Designing a minibinder for a DUF4258 domain-containing protein

How can a small helical protein grip a surface that is both strongly charged and partly oily? This site, on a DUF4258 domain-containing protein from a Chloroflexota bacterium, mixes arginines and histidines with an acidic loop and exposed nonpolar side chains. Any polar group that a binder covers gives up water and needs something in return.

Target: MELDYSDHALFRMRRRLISAESVEAVVDAPGLRVPDRNDPTIERFFGRYSLDDDRVLRVAVNTTASPWRIVTVFFDHRMRGRL

Starting binder, 89 residues: ARRYLARIMERLYSLVDAGRAEEAYRFLSENAREVERNIRAVAERVGKPGYVEDFRDFMRVLNSTDPTSGLMAVYLTAFIDFLYEVIHS

Structure prediction before any mutation:
């Protein structure tokens, strides 16, 4: 799949050791996908980082861009253990 | 240092959750020097100098984002999670 990564997202991914494969997996098959409350161009994609890890990866995606643009990525501590 | 950062995080979270992201940004911007100083203190204590670089990258993206845009809230939410990481490092 083709995703357009912001410089900020790439920086965060490098700092937190988040692979592009993990981001793609969450975007392709999210455990939860909801509109962002603040920006109508953004959707929140949530998924477990791995089968052995209860951390939940949150990906903010601009789904109105072509290709879709990854705005930011982080481990959402509030979702830990809930997906 | 961690107590100070926790108070900042709680204030930012409260404002962002209430839909007041522009105010949250202004508050962070007004306190940026003190926030960076406290992040550096934690970074030095735990041996993670990259935290200061992380903070500066967040400020770069926040400072280049329209404060009235919904995107400000998106980035501030990611920043709040970064503060959580620093506090619990």
């Amino acid at each position: 799949m083709e995703l357009d990564y912001s410089d900020h997202a790439l920086f965060r991914m490098r700092r937190r050791l988040i692979s592009a494969e993990s981001v793609e997996a969450v975007v392709d098959a999210p455990g939860l996908r909801v509109p962002d409350r603040n920006d109508p161009t953004i959707e929140r994609f949530f998924g477990r980082y791995s089968l052995d890890d209860d951390r939940v990866l949150r990906v903010a995606v601009n789904t109105t861009a072509s290709p879709w643009r990854i705005v930011t990525v982080f481990f959402d501590h509030r979702m830990r253990g809930r997906l | 240092a961690r107590r100070y950062l926790a108070r900042i995080m709680e204030r930012l979270y409260s404002l962002v959750d209430a839909g007041r992201a522009e105010e949250a940004y202004r508050f962070l911007s007004e306190n940026a020097r003190e926030v960076e100083r406290n992040i550096r203190a934690v970074a030095e204590r735990v041996g993670k100098p990259g935290y200061v670089e992380d903070f500066r990258d967040f400020m770069r993206v926040l400072n280049s984002t329209d404060p009235t845009s919904g995107l400000m809230a998106v980035y501030l939410t990611a920043f709040i999670d970064f503060l959580y990481e620093v506090i619990h490092s």

All structures and binding effects here come from computation, not experiment. Mutations are always in the binder. Each mutant is built on the best design so far and replaces it only if it comes out ahead.

What happens with D57H and V74I? On binder helix 3, D57 hydrogen-bonds to target H8 and packs against target F11. On helix 4, V74 only grazes the target around D36 and V71.

Prediction: Predicted affinity is higher, and both mutations are carried forward. H57 keeps the old contacts and also packs against H8, while I74 reaches target D36 and I42. Binder Y13 gains contact with target H77, and binder D17 pairs with target R78. Closer packing may help, but neither mutation can be credited alone.

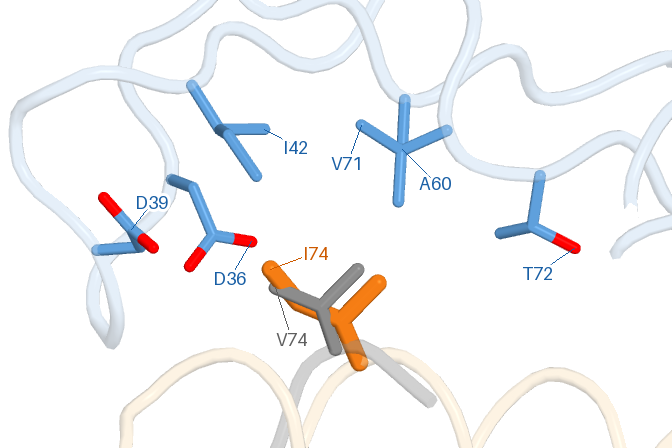
V74I near target D36, I42 and V71, with the old side chain gray, the new one orange and target residues blue. Only one of the repeated predictions is pictured each time, with dashes for its possible hydrogen bonds; the description keeps to bonds found in a majority of the models.

How do D17Y and Y75H fare? D17, on helix 1, forms a salt bridge with target R78, and Y75, on helix 4, rests against target H8 and V71.

Prediction: The pair is predicted to impair binding severely. Y17 merely brushes target R37, and H75 hardly reaches H8 or V71. Losing a charge pair and a large ring's packing together probably explains the drop.

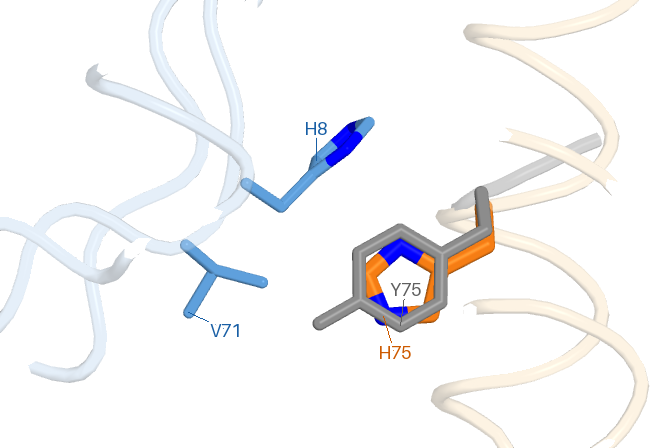
Y75H beside target H8 and V71.

What about H57I with E85W? H57 contacts target H8 and F11, while E85, on helix 4, forms salt bridges with target R12 and R16.

Prediction: This mutant is predicted to be deleterious. I57 retains only F11, and W85 lies against target R15 and R16. Nonpolar contact seems a poor exchange for the hydrogen bond and salt bridges, despite a new bridge from binder E53 to R15.

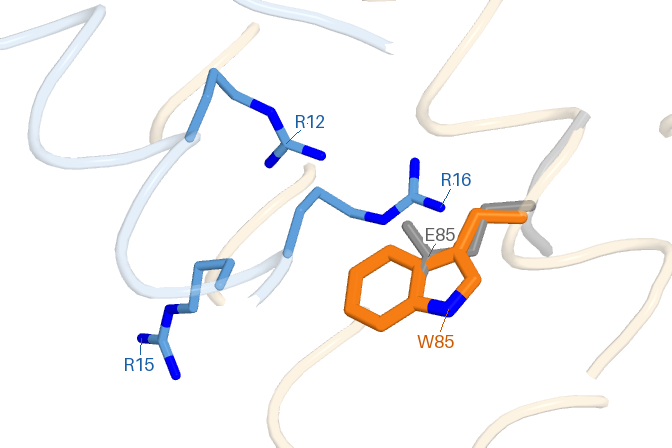
E85W among target R12, R15 and R16.

Binder V61 packs against target H8, and binder Y84 against target H77. What do V61K and Y84N do?

Prediction: Predicted affinity is far lower. Both new residues make only glancing contact with their histidines, and binder D17 loses its bridge to target R78. These polar side chains probably cover the rings less well.

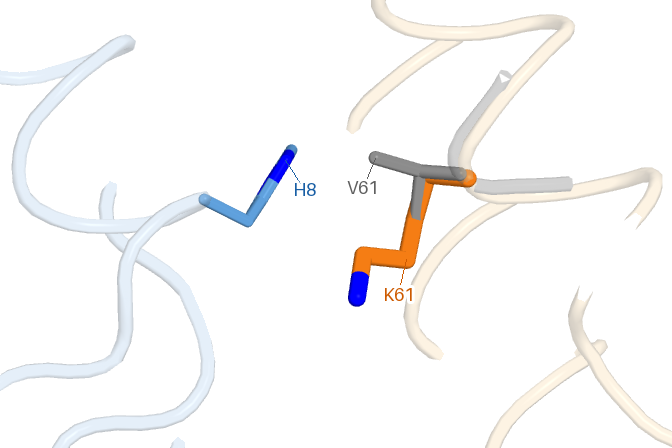
V61K next to target H8.

Binder D17 pairs with target R78, while D81, on helix 4, pairs with target R16 and touches target F74. What follows from D17R and D81R?

Prediction: The mutations are predicted to be strongly deleterious, and no reliable bound arrangement emerges. Repulsion is a reasonable inference, since both put positive charge where an acid met an arginine.

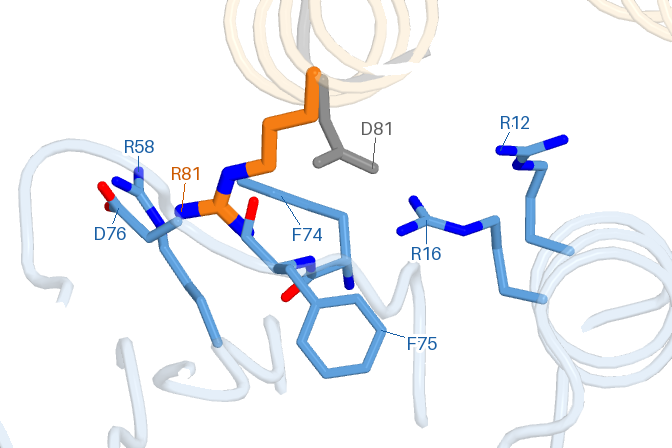
D81R, overlaid on the earlier design's pose, near target R12, R16 and F74.

What is the effect of Y13N and E53R? Y13, on helix 1, packs against target H77 and R78 and hydrogen-bonds to H77. E53, on helix 3, skims target F11.

Prediction: Binding is predicted to be greatly impaired. N13 hydrogen-bonds to R78 but leaves H77, and R53 brings positive charge close to target R15. Lost contact, repulsion or both could be responsible.

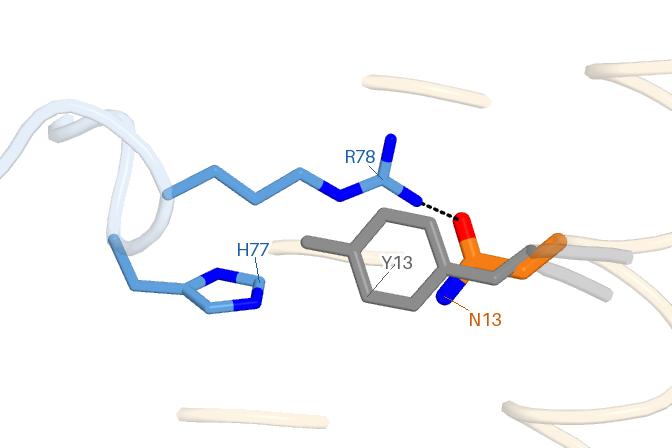
Y13N beside target H77 and R78.

Binder Y13 and Y84 both touch target H77, and Y13 also reaches target R78. How does the design respond to Y13A and Y84L?

Prediction: Predicted affinity is much lower. A13 has no lasting target contact, though L84 still packs against H77. Stripping position 13 may be the cause, but leucine could also be an inadequate substitute for the ring at 84.

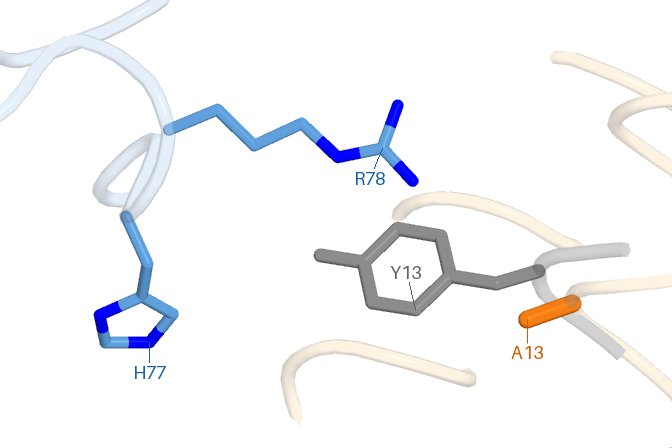
Y13A with target H77 and R78.

F58, on helix 3, lies against target H8 and R12, while F82, on helix 4, scarcely reaches R12. What comes of F58Y and F82E?

Prediction: A large deleterious effect is predicted. Y58 keeps its packing and adds a hydrogen bond to R12, and E82 forms a salt bridge with that arginine. These contacts do not explain the loss; polar groups here might disturb the binder's own packing.

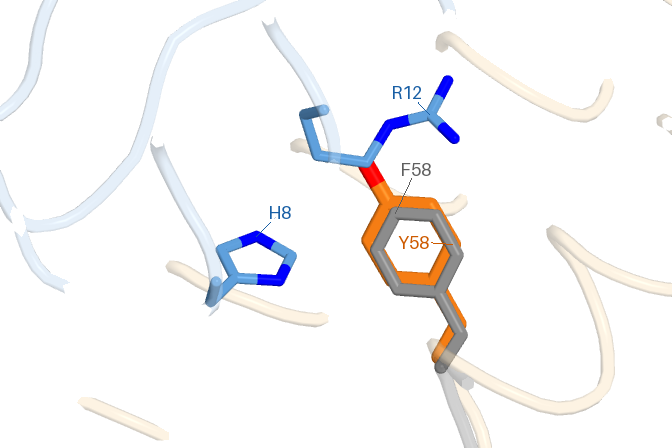
F58Y against target H8 and R12.

How do Y13E and D81N compare with the best design so far? Binder Y13 contacts target H77 and R78, and binder D81 meets target R16 and F74.

Prediction: The pair is predicted to improve binding, and both mutations are kept. E13 preserves the hydrogen bond to H77 and adds a salt bridge to R78. N81 gives up the R16 bridge but stays on F74 and hydrogen-bonds to the backbone of H77. Either may help secure this end of the site.

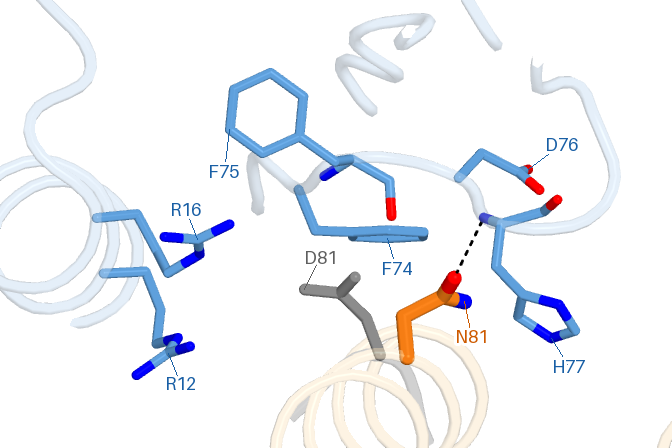
D81N near target R16, F74 and H77.

V16, on helix 1, has no lasting target contact, whereas binder H57 hydrogen-bonds to target H8 and packs against it and target F11. What do V16F and H57F bring?

Prediction: Predicted affinity is lower. F16 just grazes target N38. F57 packs against both rings but cannot make the hydrogen bond, and binder F58 loses contact with H8. As with isoleucine at 57, the missing polar link may matter.

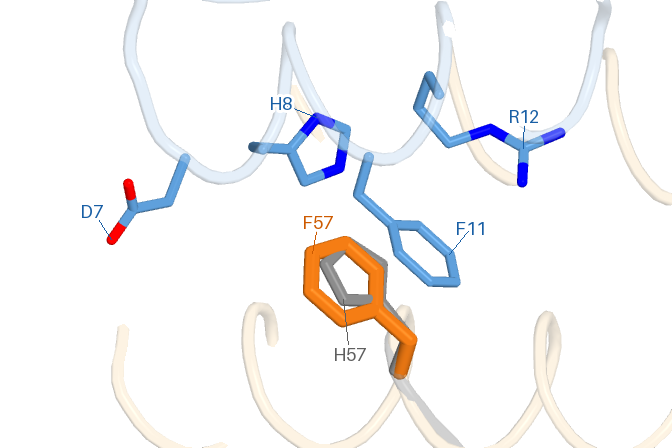
H57F beside target H8 and F11.

What if H57D and I74V restore two starting residues? Binder H57 sits against target H8 and F11, and binder I74 against target D36 and I42.

Prediction: The reversal is predicted to be neutral and is not adopted. D57 still hydrogen-bonds to H8 and touches F11. V74 makes only light contact, but binder L71 gains a backbone hydrogen bond to target D39. The earlier advantage of H57 with I74 apparently depends on the rest of the sequence.

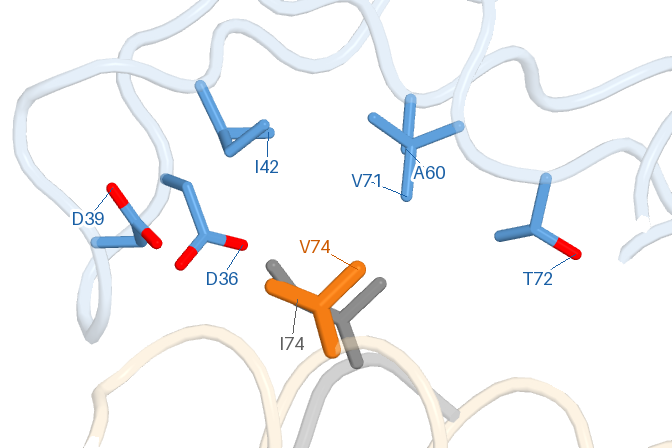
I74V near target D36, D39 and I42.

And if I74V is paired with H88Y? Binder I74 packs against target D36 and I42, while H88, on helix 4, makes no steady target contact.

Prediction: This combination is predicted to be beneficial and becomes the best design so far. V74 still packs against I42, and Y88 has no steady contact either. The contacts leave the gain unexplained.

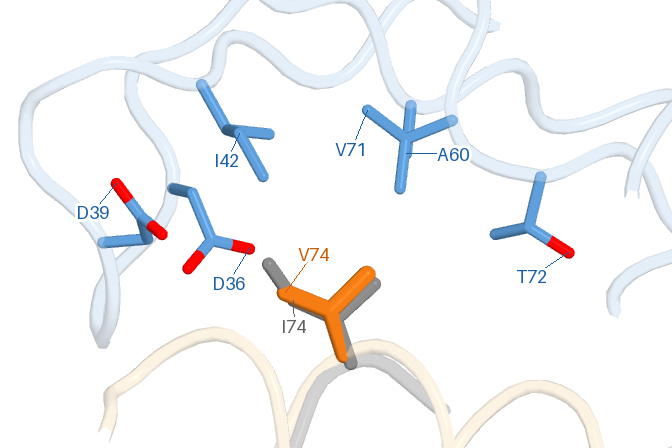
I74V with target D36, I42 and V71.

L71, on helix 4, lightly touches target D39, I42 and V71, and binder Y84 rests on target H77. What results from L71W and Y84R?

Prediction: Predicted affinity is sharply lower. W71 packs against target I42, N62 and V71. R84 stays on H77 but approaches target R78, and binder E13 loses its hydrogen bond to H77. Repulsion may outweigh the added packing, or the tryptophan may displace the binder.

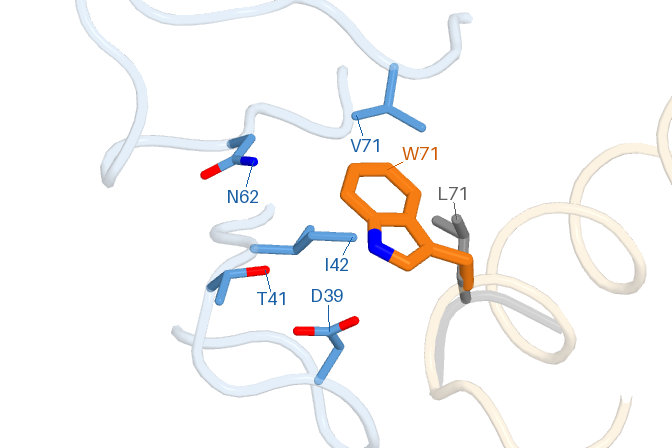
L71W among target I42, N62 and V71.

Binder V61 touches target H8, and A78, on helix 4, sits against target T72 and F74. What happens with V61I and A78Y?

Prediction: They are predicted to impair binding heavily, leaving no trustworthy model of the complex. Crowding is plausible, particularly where tyrosine replaces an alanine that already touches the target's strand.

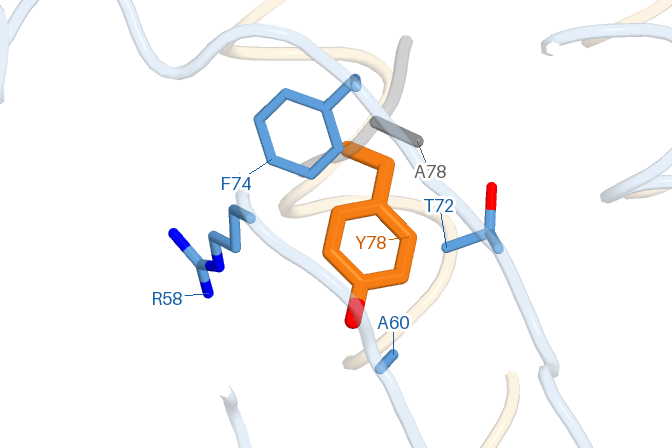
A78Y near target T72 and F74.

How do V61T and Y84T perform? Binder V61 and Y84 pack against target H8 and H77, respectively.

Prediction: The mutant is predicted to be highly deleterious. Both threonines keep those contacts, and T61 adds a hydrogen bond to H8. However, binder E13 loses its hydrogen bond to H77, and binder D17 its bridge to target R78. The large ring at 84 may help organize that region.

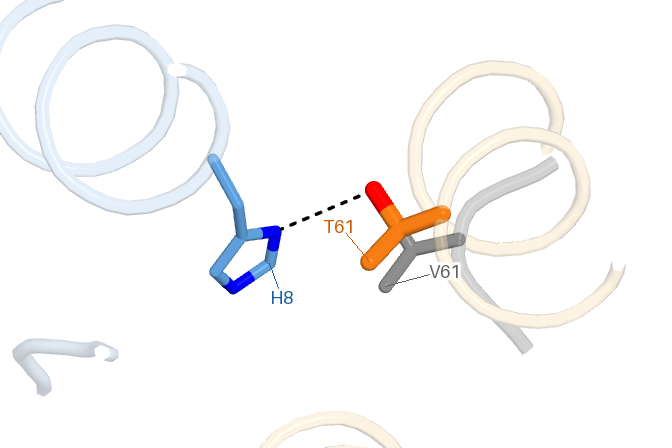
V61T next to target H8.

Binder Y75 lies against target H8 and V71, and binder A78 against target T72 and F74. What is expected of Y75N with A78V?

Prediction: Predicted affinity is substantially lower. N75 has no lasting target contact, while V78 keeps both neighbors. Binder E53 and D54 also lose packing. Removing the tyrosine probably leaves a gap, and valine's extra bulk may shift the helix.

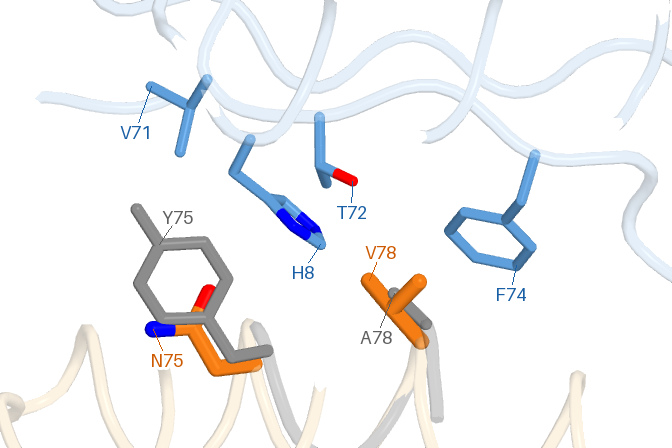
Y75N and A78V facing target H8, V71, T72 and F74.

What do L71V and A73E do? Binder L71 brushes target D39, I42 and V71, and A73, also on helix 4, touches target N38.

Prediction: Predicted affinity is about the same, so neither is kept. V71 in the binder stays in light contact, while E73 forms salt bridges with target R37 and R44 and hydrogen-bonds to N38. These bonds may only repay the cost of shedding water.

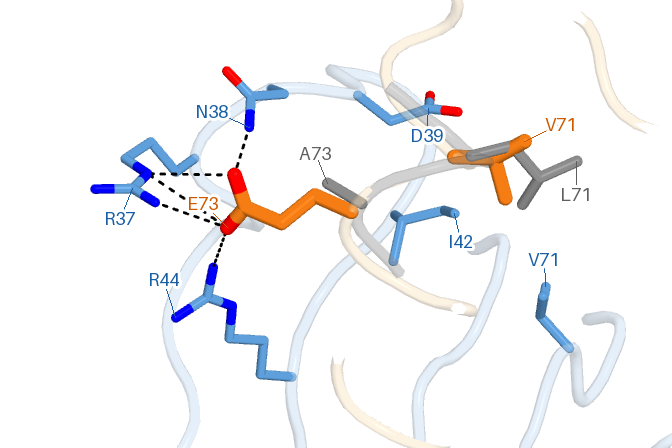
L71V and A73E near target R37, N38, I42 and R44.

D54, on helix 3, forms salt bridges with target R12 and R15, and binder Y84 covers target H77. How do D54H and Y84V fare?

Prediction: Binding is predicted to be severely impaired, and the binder cannot be placed with confidence. The likely reason is the loss of an acid from the arginine cluster, the loss of the ring beside H77, or both.

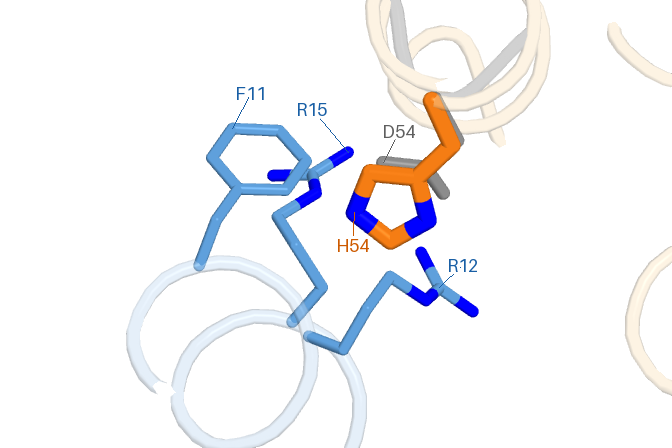
D54H, overlaid on the earlier design's pose, near target F11, R12 and R15.

R45, on helix 2, makes no steady target contact, and binder V74 packs against target I42. What is the effect of R45E and V74I?

Prediction: The pair is predicted to be neutral and is not retained. E45 also lacks steady contact, I74 adds packing against target D36, and binder E85 loses its bridge to target R12. Isoleucine seems to offer no consistent advantage over valine here.

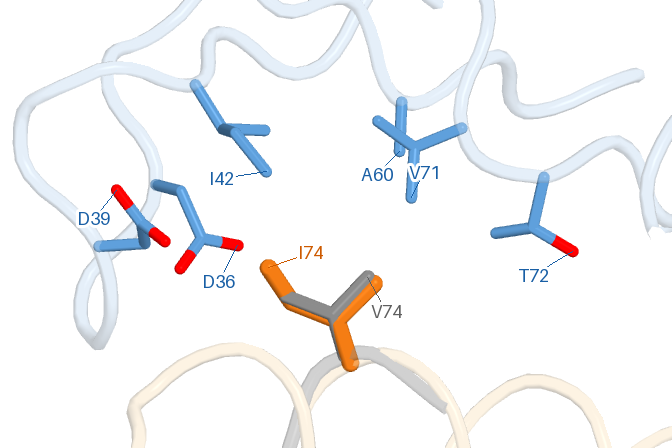
V74I beside target D36 and I42.

The best design overall is the mutant made with I74V and H88Y. It differs from the start by Y13E, D57H, D81N and H88Y, its interface is modelled with confidence, and its predicted affinity is far higher than the starting binder's.

Final binder: ARRYLARIMERLESLVDAGRAEEAYRFLSENAREVERNIRAVAERVGKPGYVEDFRHFMRVLNSTDPTSGLMAVYLTAFINFLYEVIYS

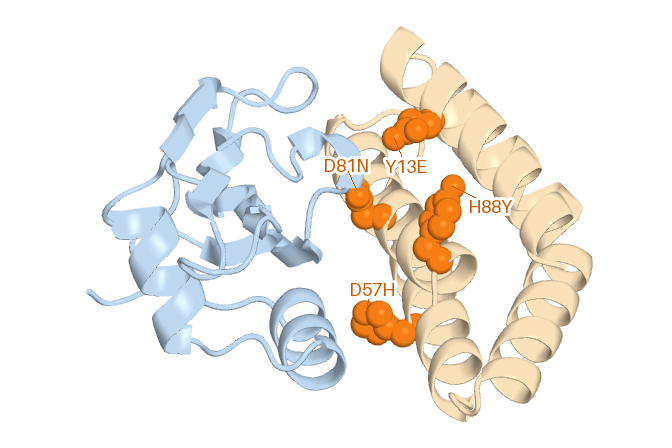
The final complex, with the target pale blue, the binder pale orange and the side chains that differ from the start shown as orange spheres.

What does this target want from a binder? Because mutations came in pairs, preferences at single positions remain inferences. The predictions favor acids facing the target's arginines: binder D54 at R12 and R15, binder E85 at R12 and R16, and binder E13 and D17 at R78. Neutral asparagine suits binder position 81, where it reaches the backbone of target H77.

Around target H8, they favor a hydrogen-bonding histidine or aspartate at binder position 57, supported by binder F58, V61 and Y75. They also favor small binder A78 against target T72 and F74, and binder Y84 against target H77; every mutant that replaced this tyrosine had much lower predicted affinity. Binder position 74 accepts valine or isoleucine, and binder Y88 belongs to the best design without an evident contact role.

The predictions argue against placing positive charge near the target's arginines, shrinking the binder's tyrosines at 75 and 84, enlarging its alanine at 78, or adding polar groups to its phenylalanines' positions at 58 and 82 together. An extra salt bridge or hydrogen bond is no guarantee of higher predicted affinity, especially when it comes at the expense of existing packing.